Shaping a minibinder against a RES domain protein

The surface our binder covers belongs to a RES domain-containing protein from Dokdonia. On one side lies a largely hydrophobic patch of isoleucine, proline, valine and aromatic rings. On the other, tyrosines and a leucine border a glycine-rich stretch, with lysines and arginines nearby. Every structure and outcome we will discuss is a computed prediction, and none has been checked by experiment.

Here is the target: MRVYRIAKGKYAQDLSGEGARLYGGRWNRKGTSVLYTAGNSSLAMLEKLVHIPPYVFPKDLKITVLEFPDKVGVGQITLDDLPVDWMHRPEHPSVLDIGDQFVMQSEFLCLKVPSAINPIDHNVLLNPKHRDFSKVKIIDELPIIFDRRLLKEV

And here is the starting minibinder, 89 residues long: QRRRYSAAEIIAVFLRAYERLKRRRLSRAAKRRLRRLARIVAEESDAGQFLYELGLIDPETFEALLESDDEESDEEAEEIVAELERAIR

A model of the two together, with the target as the first chain:
């Protein structure tokens, strides 16, 4: 399986889930180390673009391609597992519990979750503490090129 | 007829004020508004995580903003953003 993550160059190889541990996310509370990735590179870009104005992005952003064997166990959350209004803020406790329990139970290396940006697509949560996390390999690290039309200040 | 700010616009104003705070170019009134806005930004799903991973915030400064003020406000983000943007022009 291949998954995609965008970070500043100094964080591009940091797979610890520190950002989610410090600040939480849609699927976890502060204190849980979860590595957030996207199921495709365009989704990785979209996840940043809906939150962060692209004209403030640093010049040294990287997209990191991670690869791991499917056979190491893949959990999945579908839309049927979620409350009807799961995309709304503040997050339901049951949505936050999903990532917290994924890491605490450590049954799966990764968990496929719906994208709140495009629910037809999925994001992939990785558990940095999982016994098989050593099978996650960085197979590429590339500079990101945003189309100049995305970089304009409004 | 209210002006709506996108999440990206809110974060843009936050980052401009945040950079002034780091350079000690922010008035006390603007600093108080920035603290309120930091809480709104931190509550926006993955925004804090993304700002960290993009290197746009540092944990020490951002955590200090989140912890420093127990004052509650019912101001909407749009009002805070508008006032802060004027203060830092």
């Amino acid at each position: 399986m291949r998954v995609y993550r965008i970070a500043k160059g100094k964080y591009a190889q940091d797979l610890s889930g520190e950002g989610a541990r410090l600040y939480g996310g849609r699927w976890n509370r502060k204190g849980t180390s979860v590595l957030y990735t996207a199921g495709n590179s365009s989704l990785a870009m979209l996840e940043k673009l809906v939150h962060i104005p692209p004209y403030v992005f640093p010049k040294d952003l990287k997209i990191t391609v991670l690869e791991f064997p499917d056979k190491v166990g893949v959990g999945q959350i579908t839309l049927d597992d979620l409350p009807v209004d799961w995309m709304h803020r503040p997050e339901h406790p049951s949505v936050l519990d999903i990532g917290d329990q994924f890491v605490m139970q450590s049954e799966f290396l990764c968990l496929k979750v719906p994208s709140a940006i495009n629910p037809i697509d999925h994001n992939v949560l990785l558990n940095p503490k999982h016994r098989d996390f050593s099978k996650v390999k960085i197979i590429d690290e590339l500079p990101i090129i945003f189309d100049r039309r995305l970089l304009k200040e409004v | 007829q209210r002006r709506r700010y996108s999440a990206a616009e809110i974060i843009a104003v936050f980052l401009r004020a945040y950079e002034r705070l780091k350079r000690r170019r922010l008035s006390r009134a603007a600093k108080r508004r920035l603290r309120r806005l930091a809480r709104i930004v931190a509550e926006e799903s993955d925004a804090g995580q993304f700002l960290y991973e993009l290197g746009l915030i540092d944990p020490e400064t951002f955590e200090a903003l989140l912890e420093s003020d127990d004052e509650e406000s019912d101001e909407e983000a749009e009002e805070i953003v508008a006032e802060l943007e004027r203060a830092i022009r």

The binder's third helix lies at the centre of the interface. Its Gln49 and Tyr52 sit around target Gly19, its Glu53 pairs with target Arg5 and Lys48, and its Phe50, Leu51 and Leu54 gather on target Ile52. The first and fourth helices cover the flanks. Each step makes changes to the baseline, meaning the best design so far, and every residue we change belongs to the binder.

We begin with Ala8 to Leu and Phe50 to Ser, and the modelled interface improves. On the first helix, alanine reaches only target Pro53, whereas leucine also covers His51 and Ile52. Serine gives up the ring's contacts with target Glu47, Lys48 and His51, keeping Ile52. Leucine may cover this patch more comfortably than phenylalanine does, though we cannot divide the credit. Both changes enter the baseline.

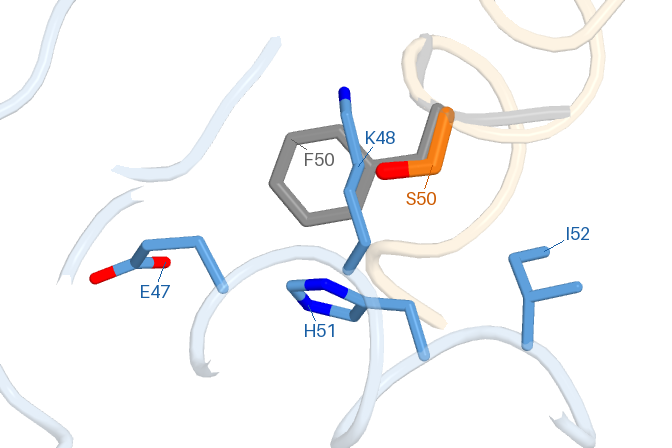
Phe50 to Ser beside target Glu47, Lys48, His51 and Ile52, with the old side chain gray, the new one orange and target residues blue. These views use one predicted model apiece and draw its polar contacts as dashes; a bond that most other predictions lack is treated as absent in the text.

Next come Gly48 to Ala and Ser50 to Asp, which leave the modelled interface essentially unchanged. Alanine rests against target Tyr23, which glycine only grazes, and aspartate adds a salt bridge to target Lys48 and a hydrogen bond to His51. Perhaps the cost of taking a charge out of water cancels those gains. We keep the baseline.

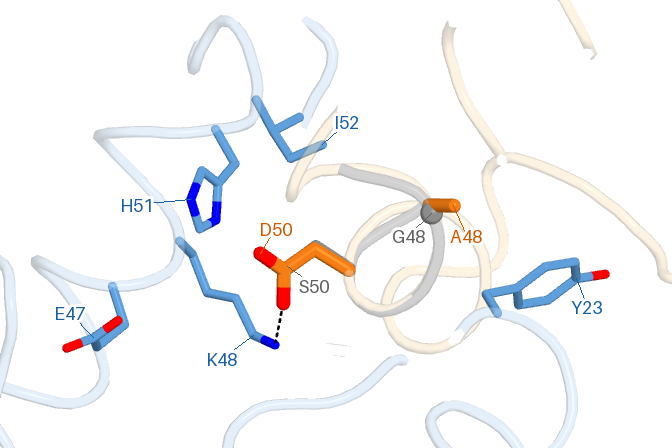
Ser50 to Asp and Gly48 to Ala, with target Tyr23, Lys48 and His51.

With Glu44 to Arg, Ser50 to Thr, Leu54 to Phe and Glu63 to Arg, the modelled interface deteriorates sharply. In the loop before the third helix, position 44 trades a backbone hydrogen bond with target Arg89 for a likely repulsion. Phenylalanine loses target Phe57 and spreads toward Ile6, Ala7 and Pro58, possibly too bulky for leucine's place. Threonine adds target His51, while Arg63 finds no lasting partner.

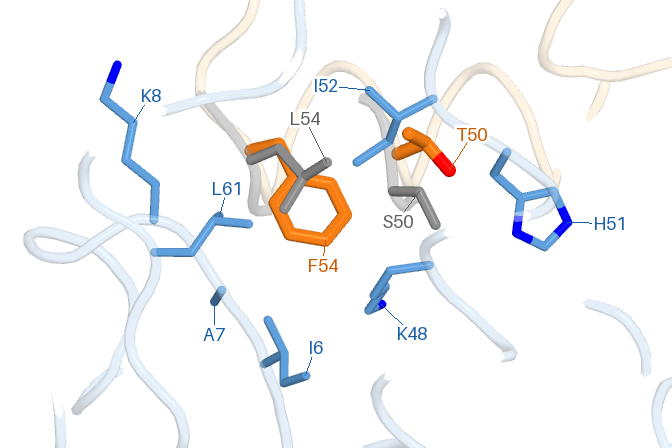
Leu54 to Phe and Ser50 to Thr, among target Ile6, Ala7, Lys48, His51 and Ile52.

Now take Ala12 to Ile, Asp46 to Trp, Glu53 to Val and Pro59 to Ile. The modelled interface deteriorates badly. Tryptophan lies against target Arg26, His51 and Arg89 but lacks aspartate's salt bridge to Arg89, and valine forfeits the bridges to target Arg5 and Lys48. Ile12 meets target Pro53 and Tyr55, and Ile59 stays on Leu22. Extra packing seems a poor exchange for those charge pairs.

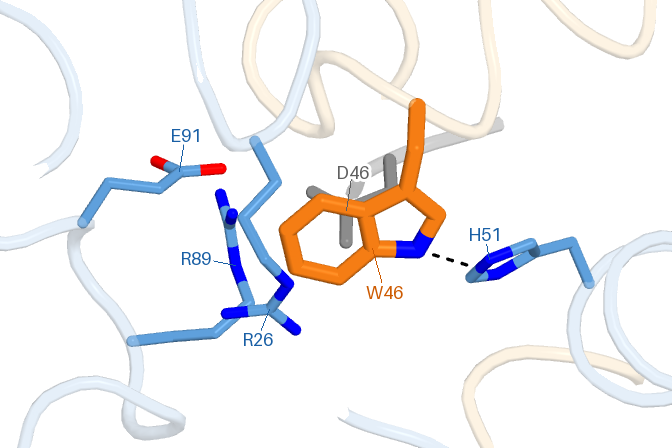
Asp46 to Trp, with target Arg26, His51, Arg89 and Glu91.

Under Leu8 to Ala and Pro59 to Asp, the modelled interface deteriorates. Alanine withdraws from target His51 and Ile52, and on the fourth helix aspartate only skims target Leu22, where proline sits firmly. Both changes remove hydrophobic contact, so either could be responsible.

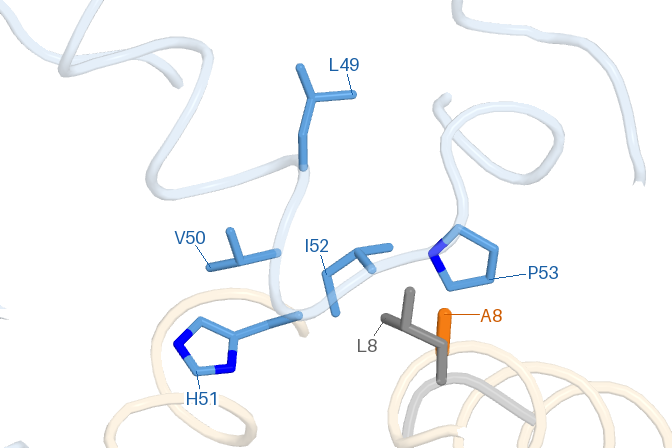
Leu8 to Ala, beside target His51, Ile52 and Pro53.

The next step combines Ala12 to Gly, Ser45 to Gly, Gly48 to Ala and Leu51 to Ala, and the modelled interface improves. Ala48 settles on target Tyr23, while Ala51 eases away from target Ile52. Gly45 loses a backbone hydrogen bond to target Arg89, but binder Glu43 gains one and Glu44 switches to a salt bridge with that arginine. Position 12 remains marginal. Since Ala48 brought no net gain alongside Asp50, the smaller side chains may help by letting the binder reseat. All four changes carry forward.

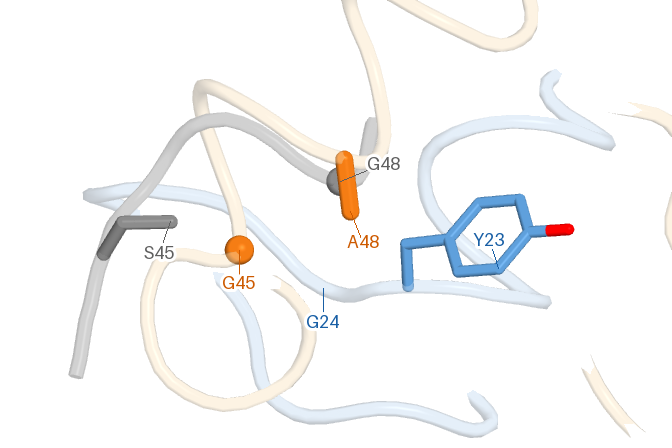
Ser45 to Gly and Gly48 to Ala near target Tyr23 and Gly24, with the old binder laid onto the new pose.

From this baseline we try Leu15 to Asn, Glu43 to Gln, Ala51 to Gly and Glu53 to Asp. The modelled interface deteriorates greatly. Positions 15 and 51 let go of target Ile52, and position 43 releases target Arg89. Aspartate still pairs with target Lys48 and adds Arg5, so the trouble may lie in the lost contacts, or in glycine loosening the central helix.

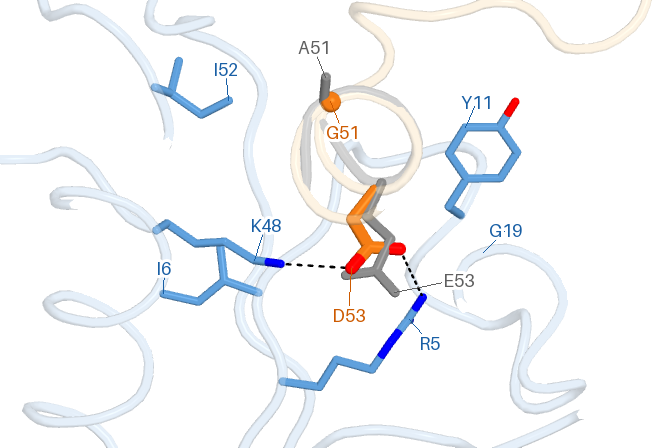
Glu53 to Asp and Ala51 to Gly, with target Arg5, Lys48 and Ile52.

Pair Glu44 to Arg with Phe62 to Tyr, and the modelled interface deteriorates severely. The binder can no longer be placed reliably, so we have only the old contacts to reason from. Glu44 pairs with target Arg89, and Phe62 leans on target Tyr23. Charge reversal is the natural suspect, as in the earlier step with Arg44, though the added hydroxyl may contribute.

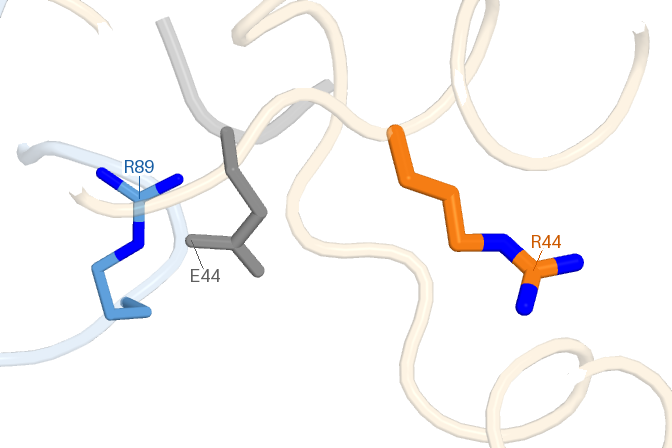
Glu44 to Arg near target Arg89, with the variant laid onto the earlier design's pose.

For Leu8 to Ile, Glu53 to Ser, Leu54 to Ile and Asp58 to Leu, the deterioration in the modelled interface is again large, with no dependable placement. Serine cannot replace glutamate's salt bridge to target Lys48. In the baseline both leucines touch target Ile52, and isoleucine, branching closer to the backbone, may fit differently. Asp58 only brushes target Tyr23.

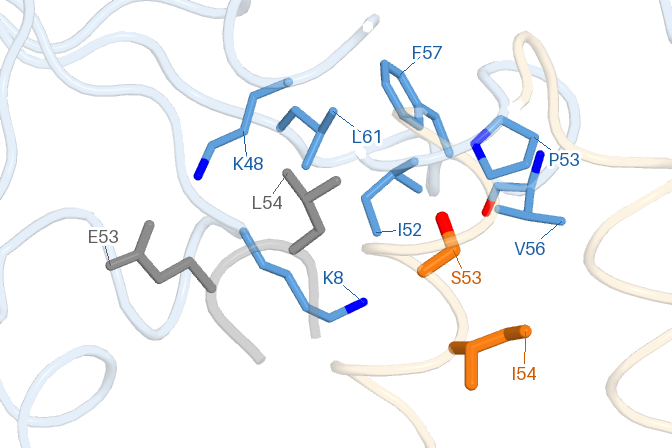
Leu54 to Ile and Glu53 to Ser near target Lys8, Lys48, Ile52 and Phe57, overlaid on the earlier design's pose.

We move to Ile11 to Tyr, Leu15 to Gln, Glu44 to Met and Glu53 to Gly. The modelled interface deteriorates steeply, and the binder's position is again uncertain. These changes remove the acids that pair with target Arg89 and Lys48, replace a leucine on target Ile52 with a polar group, and enlarge a side chain at that patch's edge. Any of them could matter.

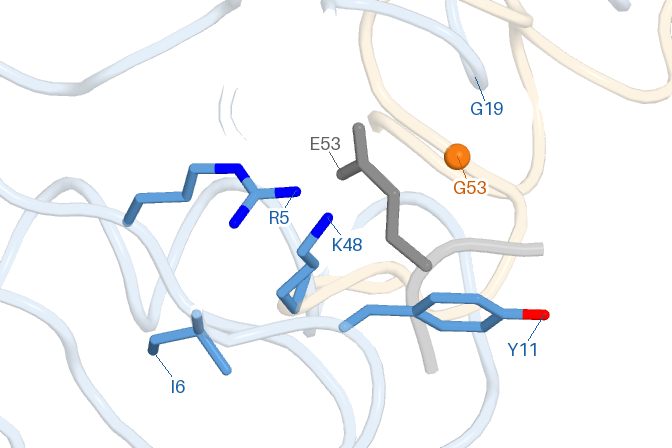
Glu53 to Gly near target Arg5 and Lys48, overlaid on the earlier design's pose.

After Leu8 to Tyr and Ser50 to Ile, the modelled interface deteriorates. Tyrosine keeps leucine's partners, adds target Val50 and hydrogen bonds to the backbone of target Leu49. Isoleucine adds target Lys48 and His51. These gains do not explain the result, although crowding is possible.

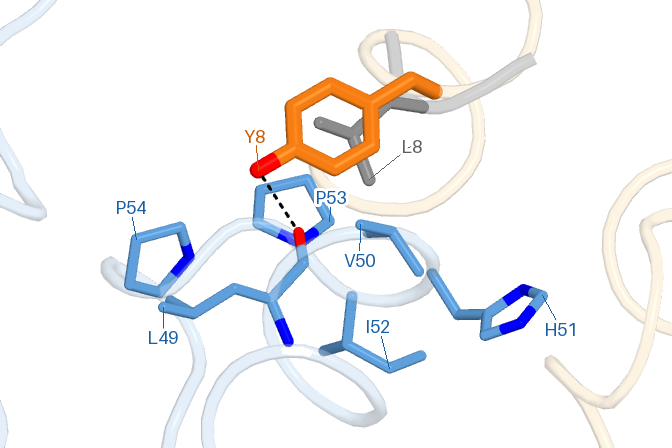
Leu8 to Tyr, along the target stretch from Leu49 to Pro54.

Then we have Gln49 to Leu and Pro59 to Val, where the modelled interface deteriorates heavily. Valine keeps proline's contact with target Leu22, and leucine keeps glutamine's with target Gly19, Ala20 and Tyr36. What disappears is the hydrogen bond to the backbone of target Gly24, along with binder Glu43's bond to target Arg89. This suggests that the site needs a polar partner as well as a good fit.

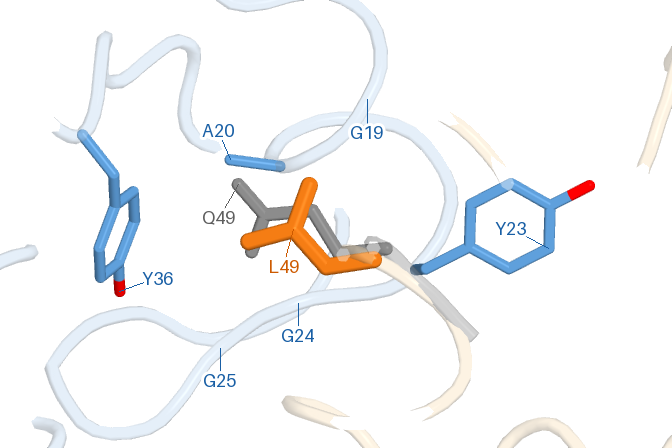
Gln49 to Leu, among target Gly19, Ala20, Gly24 and Tyr36.

Gly12 to Ala, Glu44 to Gln, Gln49 to Arg and Ser50 to Phe arrive together, and the modelled interface deteriorates. Arginine also misses the bond to target Gly24, and Gln44 loses the salt bridge to target Arg89. Alanine gains packing on target Pro53 and Tyr55, and phenylalanine recovers its original contacts, apparently without making up the difference.

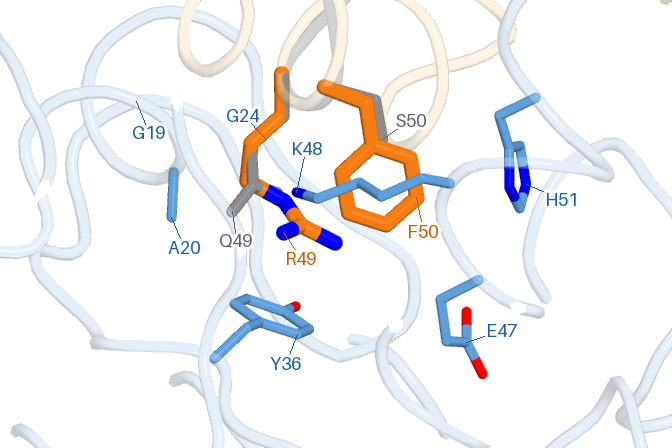
Gln49 to Arg and Ser50 to Phe, with target Gly24, Tyr36, Lys48 and His51.

When we make Leu8 to Ala, Asp46 to Thr, Ala48 to Phe and Tyr52 to Phe, the modelled interface deteriorates. Alanine again leaves target His51 and Ile52, threonine drops the hydrogen bond to the backbone of target Arg26, and Phe52 loses target Leu22. Phe48 reaches only target Tyr23, which alanine already touches. Several losses may be adding up.

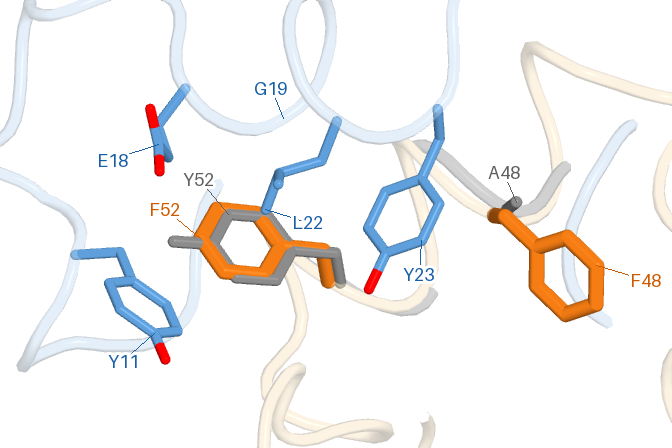
Tyr52 to Phe and Ala48 to Phe, beside target Tyr11, Leu22 and Tyr23.

Another step brings Leu8 to Tyr, Ile11 to Leu, Ser50 to Asp and Gly55 to Glu. Here too the modelled interface deteriorates. Each new side chain gains something on the target: tyrosine reaches Val50, leucine rests on Pro53, aspartate engages Lys48 and His51, and glutamate meets Lys8 and Tyr11. Meanwhile binder Leu15 slips from target Ile52 to Val56, and binder Glu43 releases target Arg89. The contacts point to no clear cause.

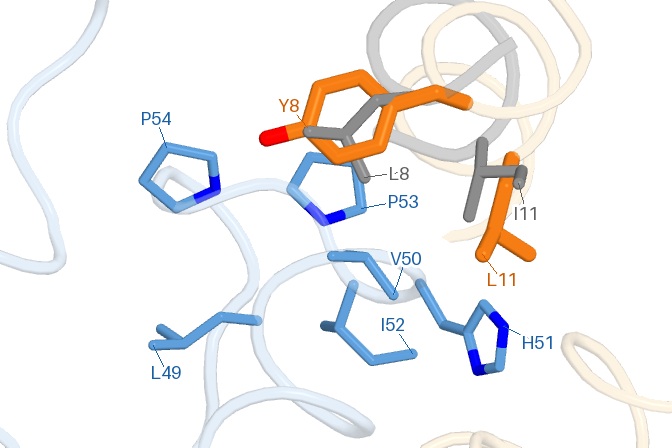
Leu8 to Tyr and Ile11 to Leu, with target Val50, His51, Ile52 and Pro53.

Ala42 to Val with Leu56 to Phe makes the modelled interface deteriorate. On the second helix, valine hardly reaches target Lys30, just like alanine. In the loop after the third helix, phenylalanine keeps target Val56 and adds Pro58. Nothing in these contacts accounts for the decline.

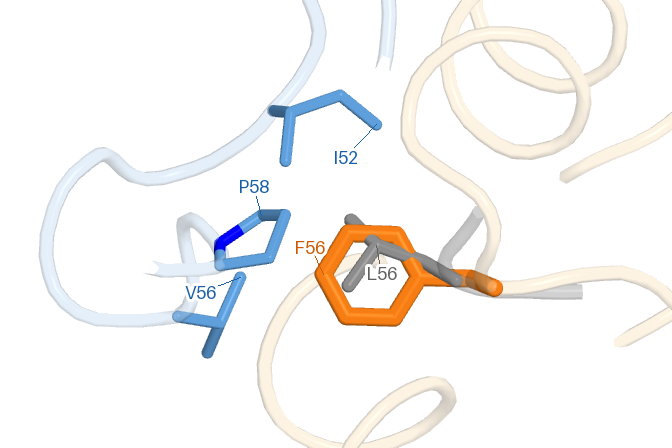
Leu56 to Phe, near target Ile52, Val56 and Pro58.

With Pro59 to Tyr and Phe62 to Asn, the modelled interface deteriorates. Tyrosine stays on target Leu22, but asparagine retains little of phenylalanine's contact with target Tyr23. Losing that packing between rings is the likelier explanation.

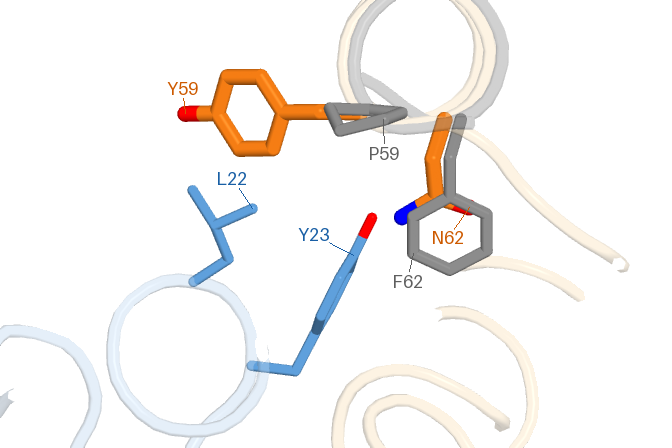
Pro59 to Tyr and Phe62 to Asn, against target Leu22 and Tyr23.

The best design overall is therefore the baseline from the sixth step, carrying Ala8 to Leu, Ala12 to Gly, Ser45 to Gly, Gly48 to Ala, Phe50 to Ser and Leu51 to Ala. Its modelled interface is greatly improved over the start and is predicted with confidence.

Its sequence is: QRRRYSALEIIGVFLRAYERLKRRRLSRAAKRRLRRLARIVAEEGDAAQSAYELGLIDPETFEALLESDDEESDEEAEEIVAELERAIR

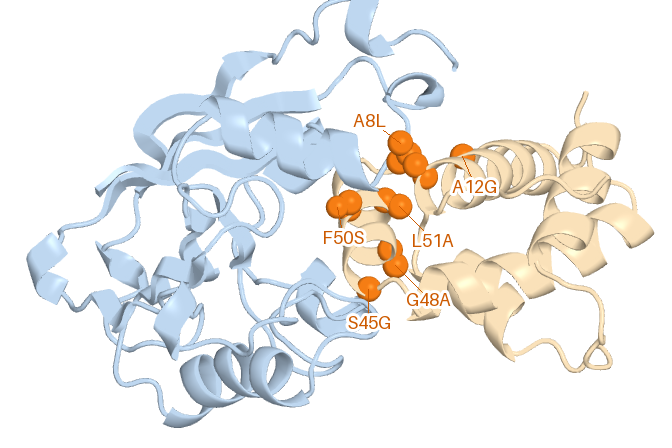
The whole final complex, with the target pale blue, the binder pale orange and side chains that differ from the start as orange spheres.

So what does this target want? Because changes always come in groups, our reading of each position is an inference. The predictions favor a central helix with Gln49 bonding to the backbone of target Gly24, Asp46 to that of target Arg26, and Tyr52 lying across target Tyr11, Leu22 and Tyr23. They also favor acids opposite the target's basic residues, with binder Glu44 facing Arg89 and binder Glu53 facing Lys48.

For the hydrophobic patch around target Ile52, they favor leucines at binder positions 8, 15 and 54, with small residues at 50 and 51. On the other flank, binder Ala48 and Phe62 cover target Tyr23, and Pro59 covers target Leu22. The things to avoid, on these predictions, are a positive charge at 44, losing the polar partners at 46, 49 and 53, and adding bulk at 8, 50, 54 or 56 simply to touch more of the target.